# Side-chain replacements in a nanobody against a bacterial DNA-binding protein

The target was a DNA-binding protein from Alphaproteobacteria, a putative transcriptional regulator.

Target sequence: MTDFGQRLIQAAQEAVAIARGEAEAGSYVLHRPLVIDMRAIREALGLTQDAFAARYRVPLETVRNLEQGRAQPDPAMQAYLTVISREPEIVRRVLETA

Starting nanobody, numbered sequentially along the chain: EVQLVESGGGLVQAGGSLRLSCVASGITISGLRLAWYRQPPGNERDWVATIYRTETRYADSVKGRFTVSRDNAKNTLYLQMNSLEPEDTATYYCWDLRNLIWGQGTLVTVSS

Computed backbone of the complex, before any changes:
């Protein structure tokens, strides 16, 4: 039980650091800077746009705009999408009990 | 340094088979959700397959012909591709969904 919340917090902290381009001293950002691919995340999880929007409480129009390239995710959305990709079952459970 | 390196691509005739490998370094693939994608020439990158624990899922276009697997001891993800068609021609990438890391890609060309 206690490990559940710690894993989620750790994933969020790591996602924020990645989204900001921050790294530990001596670490390097290689030739592939992090780019959040909404469609890749959703498809790898096996979800339609409608199902993803409902499960993770992201407005459907936002999902569509991100996938169409009409919008870019801001840092908070990038962090959230990273947390979802990292711990999709944990996020789903948390949101179901909220 | 964290890397994913794909290999095993090449030229093959239609109906043939290839096995692609994705070797990870700097991370352990045990417990990761890993995927294969492909990018046909001049087109967007398309999802091919995902593996998580023992669960596998496949795009309809490859279902029954491709098999994703992993060997945790070798830190390697595999894609066995059978009954290849010219439409399977693409650069194939492995992707680590948990850490959002892409490999460099390996080119598969299927001749008719």
């Amino acid at each position: 039980m206690t490990d559940f919340g710690q894993r989620l917090i750790q994933a969020a902290q790591e996602a924020v650091a990645i989204a900001r381009g921050e790294a530990e001293a001596g670490s390097y950002v290689l030739h592939r800077p992090l780019v959040i691919d909404m469609r890749a995340i959703r498809e790898a999880l096996g979800l339609t746009q409608d199902a993803f929007a409902a499960r993770y409480r992201v407005p459907l129009e936002t999902v569509r705009n991100l996938e169409q390239g009409r919008a870019q995710p801001d840092p908070a959305m990038q962090a959230y999408l990273t947390v979802i990709s990292r711990e999709p079952e944990i996020v789903r459970r948390v949101l179901e009990t909220a | 340094e964290v890397q994913l390196v794909e290999s095993g691509g090449g030229l093959v005739q239609a109906g043939g088979s290839l096995r692609l490998s994705c070797v990870a370094s700097g991370i352990t693939i045990s417990g990761l959700r890993l995927a294969w994608y492909r990018q046909p020439p001049g087109n967007e990158r398309d999802w091919v397959a995902t593996i998580y624990r023992t669960e596998t899922r496949y795009a309809d276009s490859v279902k029954g012909r491709f098999t994703v697997s992993r060997d945790n001891a070798k830190n390697t993800l595999y894609l066995q591709m059978n009954s290849l068609e010219p439409e399977d021609t693409a650069t194939y990438y492995c992707w680590d969904l948990r850490n959002l890391i892409w490999g460099q890609g390996t080119l598969v060309t299927v001749s008719s």

All structures and binding outcomes here were computed predictions, with no measured affinities behind them.

## Round 1

The starting nanobody, the first parent, received methionine in place of Leu97 and glutamine in place of Asn99, both in CDR3. Predicted affinity was about the same, and the parent stayed.

Met97 kept leucine's contacts with target Ala44, Leu45 and Ser85 and also reached Ile41. Gln99 lost the hydrogen bond that asparagine had made to target Arg86.

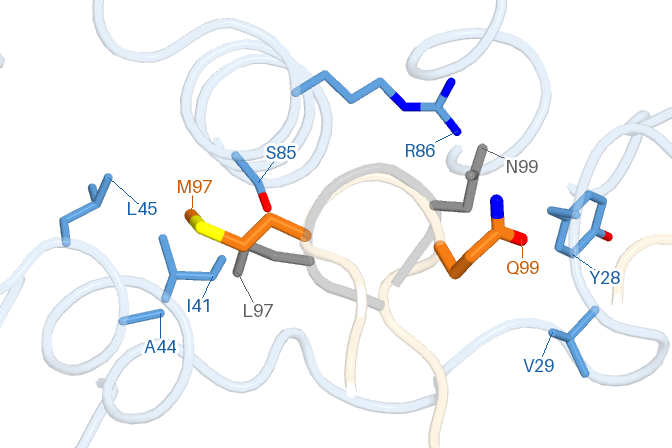
Methionine and glutamine in place of Leu97 and Asn99 near target Ile41, Ser85 and Arg86, with old side chains gray, new ones orange and target residues blue. Dashes in these pictures mark polar contacts in a single prediction; only those that persist from model to model count as bonds in the text.

## Round 2

In CDR2, alanine in place of Thr50 and histidine in place of Arg57 were predicted to weaken binding. Neither was kept.

In the parent, Thr50 hydrogen-bonded to the target backbone at Ala44, and Arg57 did so at Glu43 and Ala44. Alanine lacks a hydroxyl and histidine lacks arginine's reach, so those bonds may have been lost, but the variant could not be placed reliably on the target.

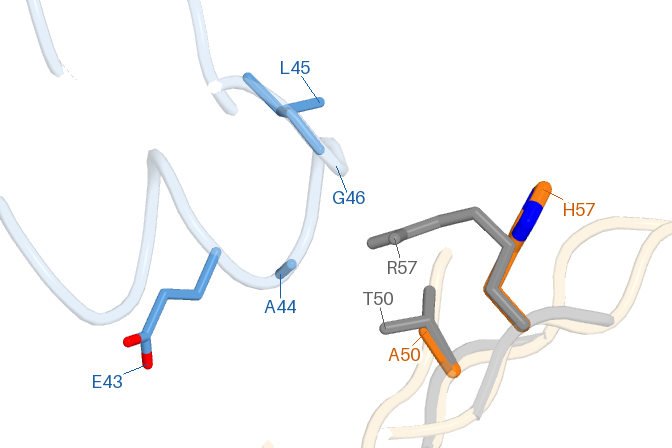
Alanine and histidine in place of Thr50 and Arg57, overlaid on the parent's pose beside target Glu43 and Ala44.

## Round 3

Glutamine in place of Asn99, this time alone, left predicted affinity essentially unchanged and was not adopted.

The hydrogen bond to target Arg86 disappeared again. Elsewhere, binder Arg45 gained a salt bridge to target Asp37, while binder Thr50 and Leu100 let go of target Ala44 and Thr82, respectively. The asparagine's bond appeared dispensable.

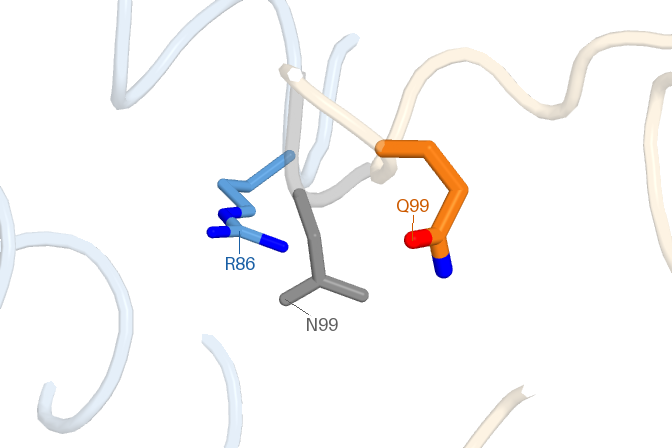
Glutamine in place of Asn99, beside target Arg86.

## Round 4

With glutamine in place of Asn99 and isoleucine in place of Leu100, predicted affinity was lower. The parent was retained.

Leu100 had rested against target Leu34 and Thr82, but the variant gave no dependable complex to compare. Since the glutamine alone had been neutral, suspicion fell on isoleucine, which branches closer to the backbone and may have fitted less well.

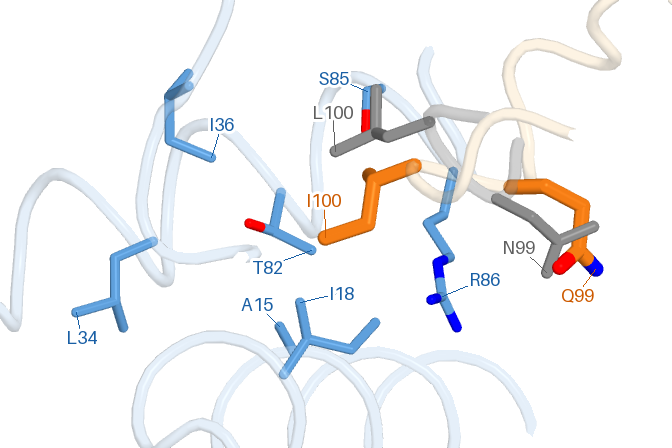
Glutamine and isoleucine in place of Asn99 and Leu100, near target Leu34, Thr82 and Arg86.

## Round 5

Asparagine in place of Leu32, in CDR1, came with methionine in place of Leu97. Predicted affinity was much higher, and this design became the parent.

Met97 traded contact with target Ala44 for Ile41, keeping Leu45 and Ser85. Binder Trp95 now touched target Ala44, and binder Leu100 reached target Ser85. Binder position 32 had no lasting target contact before or after.

Because methionine had brought no gain in round 1, these contacts did not readily explain so large an effect. Asn32 may have acted indirectly on the loops, but it was never tested alone.

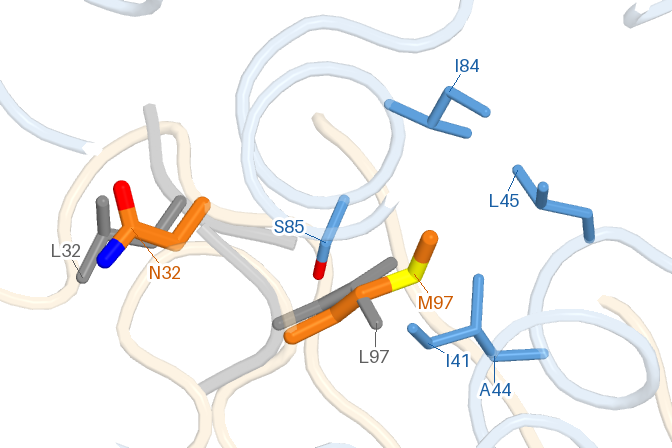
Asparagine and methionine in place of Leu32 and Leu97, with target Ile41, Leu45 and Ser85.

## Round 6

Tyrosine in place of Arg98 and leucine in place of Ile101 were together predicted to strengthen binding. Both were carried forward.

Arg98 had formed a salt bridge with target Glu87 but sat close to the like charge of target Arg86. Uncharged Tyr98 lay against that arginine and bonded to it through its own backbone. Leu101 met target Arg32, whereas isoleucine had made no stable contact. The backbone of binder Asn99 also bonded to target Arg32, and binder Arg45 paired with target Asp37. Less repulsion, added contact or both could have helped.

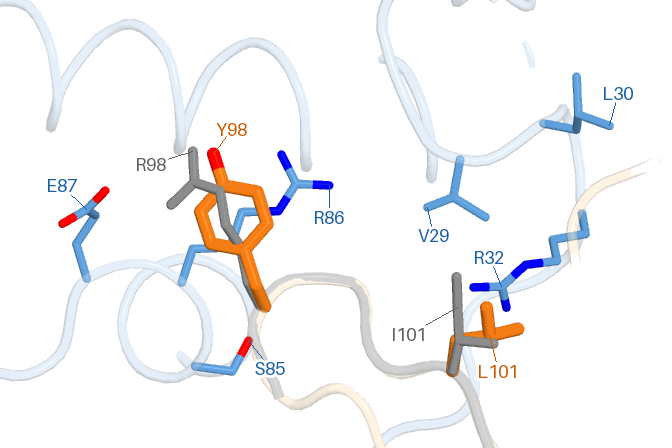
Tyrosine and leucine in place of Arg98 and Ile101, near target Arg32, Arg86 and Glu87.

## Round 7

Valine in place of Leu100 lowered predicted affinity, so leucine stayed.

Leucine had spanned target Leu34, Ile41, Thr82 and Ser85. Valine touched only target Ile36, and the backbone bond from binder Asn99 to target Arg32 was lost. Hydrophobic character alone seemed insufficient here, probably because the side chain also needed length.

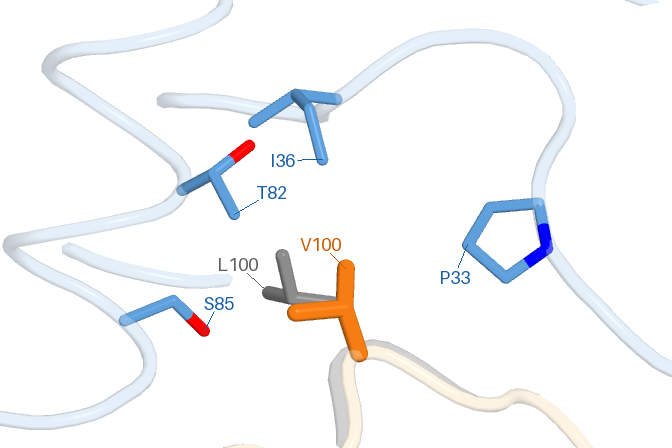
Valine in place of Leu100 near target Ile36, Thr82 and Ser85, with the parent overlaid on the new pose.

## Round 8

The next variant carried lysine in place of Arg33, in CDR1, and tryptophan in place of Tyr98. Its predicted affinity was far lower, and it was dropped.

Arg33 had leaned on target Leu45, while lysine only grazed target Pro88. Trp98 kept its hold on target Arg86 and added Glu87, but binder Met97 no longer packed against target Ile41 or Ser85. Either replacement might have disturbed the packing on this largely hydrophobic patch.

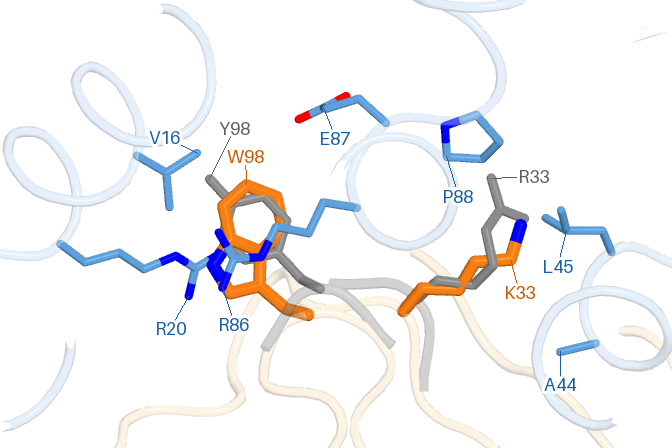
Lysine and tryptophan in place of Arg33 and Tyr98, near target Leu45, Arg86, Glu87 and Pro88.

## Round 9

Glycine in place of Arg57, with glutamine in place of Leu101, was predicted to weaken binding greatly. The parent stood.

Having no side chain, Gly57 could not reproduce arginine's bonds to the target backbone at Glu43 and Ala44. Gln101 lost contact with target Arg32. The nanobody also shifted, and its Arg45 parted from target Asp37. With losses at both positions, neither replacement could be blamed alone.

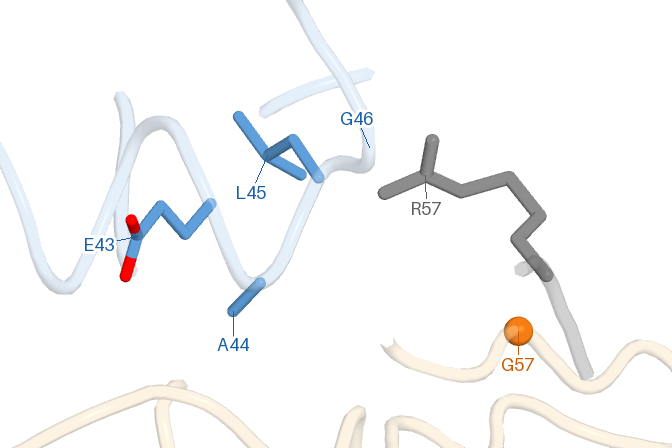
Glycine in place of Arg57, beside target Glu43, Ala44, Leu45 and Gly46.

## Round 10

Glutamate in place of Arg57 and asparagine in place of Leu100 gave a lower predicted affinity and were discarded.

Arginine can donate hydrogen bonds to backbone carbonyls, whereas charged glutamate cannot, and the bonds to target Glu43 and Ala44 vanished. In a shifted pose, the small, polar Asn100 touched only target Ile36, as valine had.

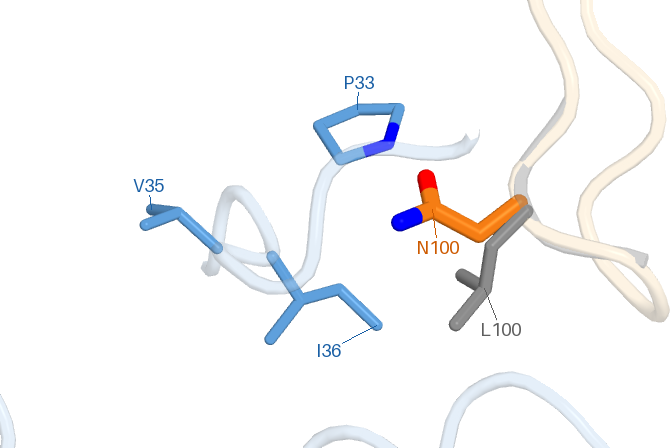
Asparagine in place of Leu100 near target Pro33, Val35 and Ile36, with the parent overlaid on the new pose.

## Round 11

With aspartate in place of Thr50 and valine in place of Leu101, predicted affinity was much lower. Neither replacement was retained.

Threonine's hydrogen bond to the backbone of target Ala44 gave way to a glancing contact, and a carboxylate may have been unwelcome beside that carbonyl. The shorter Val101 no longer reached target Arg32, while binder Arg33 slid from target Leu45 to Ala44.

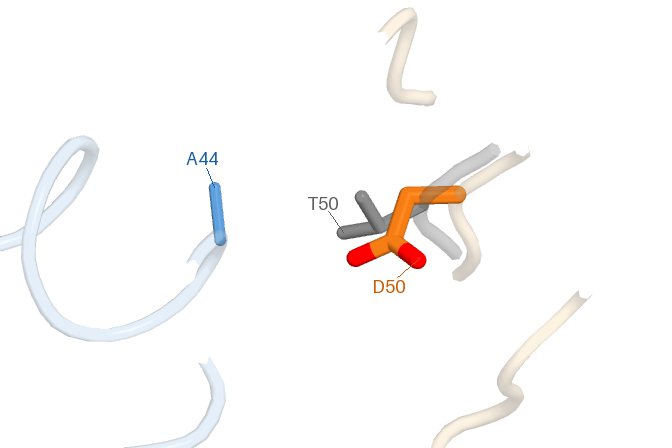
Aspartate in place of Thr50, beside target Ala44.

## Round 12

Arginine in place of Leu100 was predicted to strengthen binding, and the variant became the parent.

Arg100 kept contact with target Thr82 and Ser85, exchanged Leu34 and Ile41 for Ile36, and hydrogen-bonded to Ser85. The pose shifted, bringing binder Met97 onto target Pro88 while binder residues 97 to 99 lost their backbone bonds to the target.

The gain came despite those losses and the nearby positive charge of target Arg86. Arginine's long stem probably supplied the reach that valine and asparagine lacked, while its tip offered bonding that leucine could not.

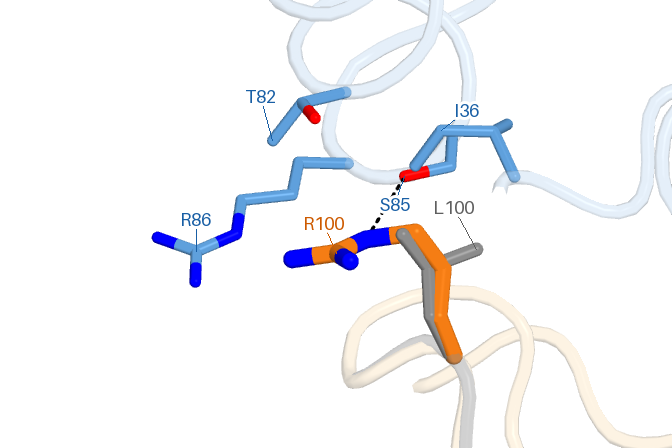
Arginine in place of Leu100 near target Ile36, Thr82, Ser85 and Arg86, with the parent overlaid on the new pose.

## Round 13

Asparagine in place of both Arg57 and Arg100 lowered predicted affinity, and both arginines stayed.

Asn57 made no lasting contact with target Glu43 or Ala44, and Asn100 kept target Ile36 but lost Thr82 and Ser85. As the nanobody moved, its Met97 and Tyr98 regained their backbone bonds to target Ser85 and Arg86, apparently without making up for the shorter side chains.

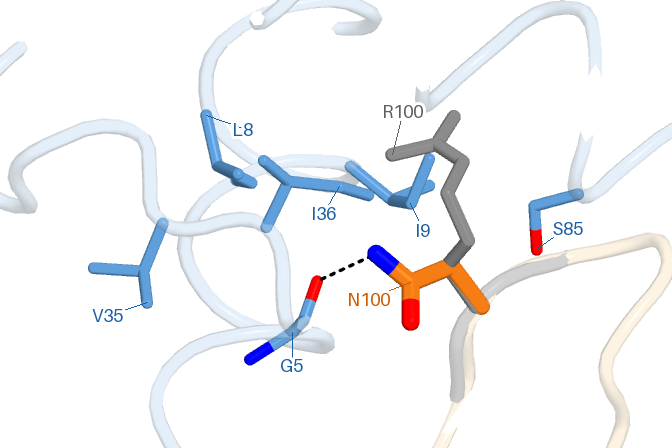
Asparagine in place of Arg100 near target Ile36 and Ser85, with the parent overlaid on the new pose.

## Round 14

Lysine in place of Arg57 was paired with alanine in place of Tyr98. Predicted affinity was lower, leaving the parent unchanged.

Lys57 preserved the charge but bonded to the target backbone at Leu45 instead of Glu43 and Ala44. Ala98 only brushed target Ser85 and Arg86, without the ring that had rested on that arginine. A new salt bridge from binder Arg33 to target Glu89 evidently did not compensate.

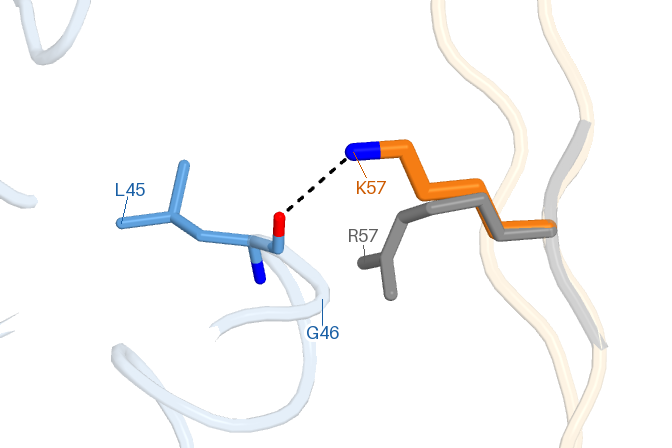
Lysine in place of Arg57 near target Leu45 and Gly46, with the parent overlaid on the new pose.

## Round 15

Leucine in place of Met97 and glycine in place of Tyr98 were predicted to weaken binding sharply, and were set aside.

The parent's side chains had covered target Ile41, Leu45, Ser85, Arg86 and Pro88. No trustworthy binding arrangement emerged for the variant. Glycine may have removed packing and loosened CDR3, but its effect could not be separated from leucine's.

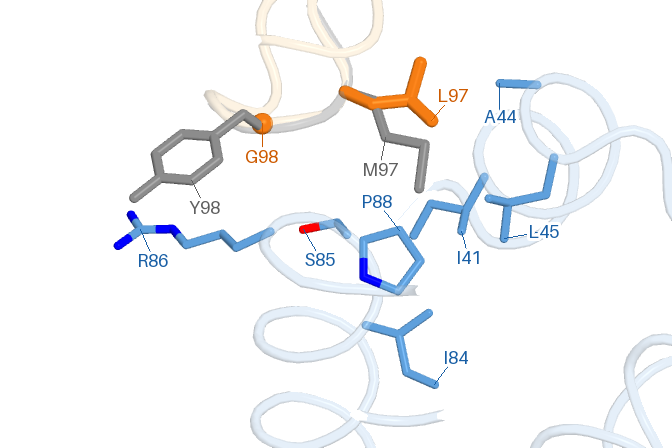
Leucine and glycine in place of Met97 and Tyr98, overlaid on the parent's pose near target Ile41, Leu45, Arg86 and Pro88.

## Round 16

With serine in place of both Arg57 and Tyr98, predicted affinity was far lower. The parent was kept.

Ser57 lost the bonds to target Glu43 and Ala44, Ser98 scarcely reached target Ser85 and Arg86, and binder Arg100 lost its hydrogen bond to target Ser85. Serine can donate hydrogen bonds, but it was probably too short at these positions.

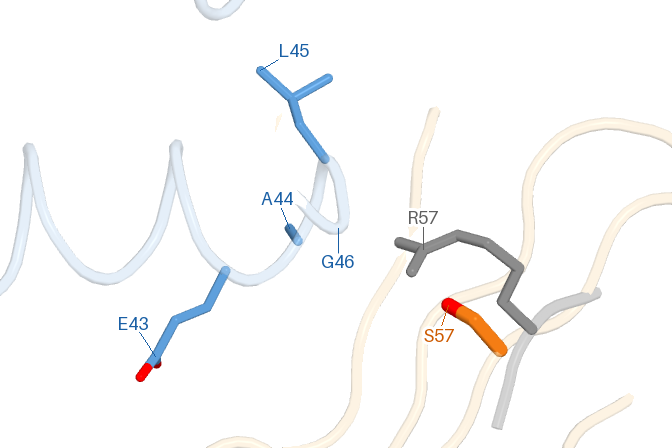
Serine in place of Arg57, beside target Glu43, Ala44, Leu45 and Gly46.

## Round 17

Phenylalanine in place of Arg33 and tyrosine in place of Trp95 made predicted affinity much lower. They were not carried forward.

Phe33 kept target Leu45 and added Pro88 and Glu89. However, where tryptophan had covered target Ala40, Ile41 and Ala44, tyrosine touched only Ala40. The pose shifted, and binder Arg100 lost its bond to target Ser85. The smaller ring at 95 may have been costly, though Phe33 could also have displaced the nanobody.

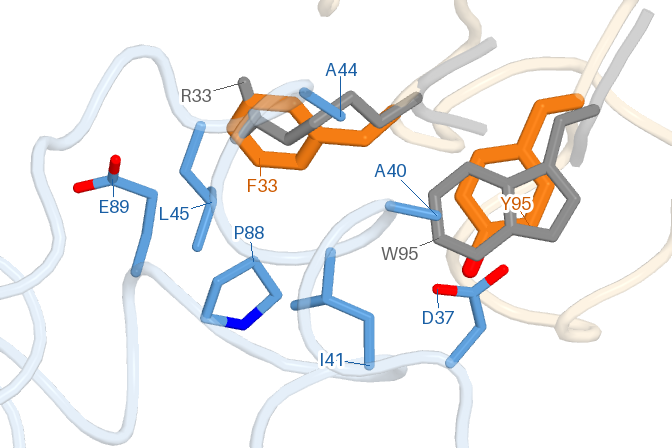
Phenylalanine and tyrosine in place of Arg33 and Trp95, near target Ala40, Ile41, Leu45 and Pro88.

## What the predictions favored

The best design came from round 12, with a predicted affinity far higher than the starting nanobody's and a confidently modelled interface. It carried Asn32, Met97, Tyr98, Arg100 and Leu101.

Final sequence: EVQLVESGGGLVQAGGSLRLSCVASGITISGNRLAWYRQPPGNERDWVATIYRTETRYADSVKGRFTVSRDNAKNTLYLQMNSLEPEDTATYYCWDMYNRLWGQGTLVTVSS

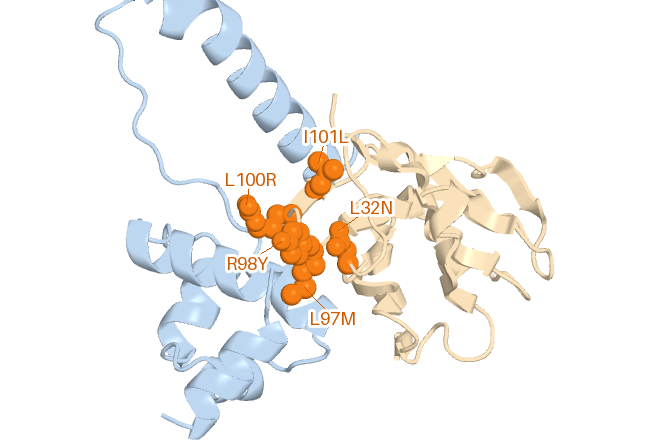
The whole final complex, with the target pale blue, the nanobody pale orange and the replaced side chains as orange spheres.

The predictions favored broad nonpolar cover of the target's helical surface: binder Trp95 over target Ala40, Ile41 and Ala44, binder Met97 across target Ile41, Leu45, Ser85 and Pro88, and binder Arg33 against target Leu45. The untested framework also took part, with Tyr37, Trp47 and Trp102 around target Ala40 and Glu43, and binder Glu44 and Arg45 forming salt bridges to target Arg39 and Asp37.

In CDR2, they favored the hydrogen-bond donors Thr50 and Arg57 facing the target backbone at Glu43 and Ala44. Every variant lacking Arg57 had lower predicted affinity, although each also carried another replacement.

In CDR3, the clearest preference was for a long side chain at 100 that could reach target Thr82 and hydrogen-bond to Ser85. Tyrosine at 98 appeared to suit target Arg86, but its gain was shared with Leu101, just as Met97's was shared with Asn32. Neither Leu101 nor Asn32 made a steady target contact in the final model.

The predictions argued against short or beta-branched side chains at binder position 100. On the less certain evidence of paired replacements, they also disfavored very small residues or tryptophan at 98, acidic residues at 50 or 57, a smaller ring at 95, and lysine or phenylalanine at 33.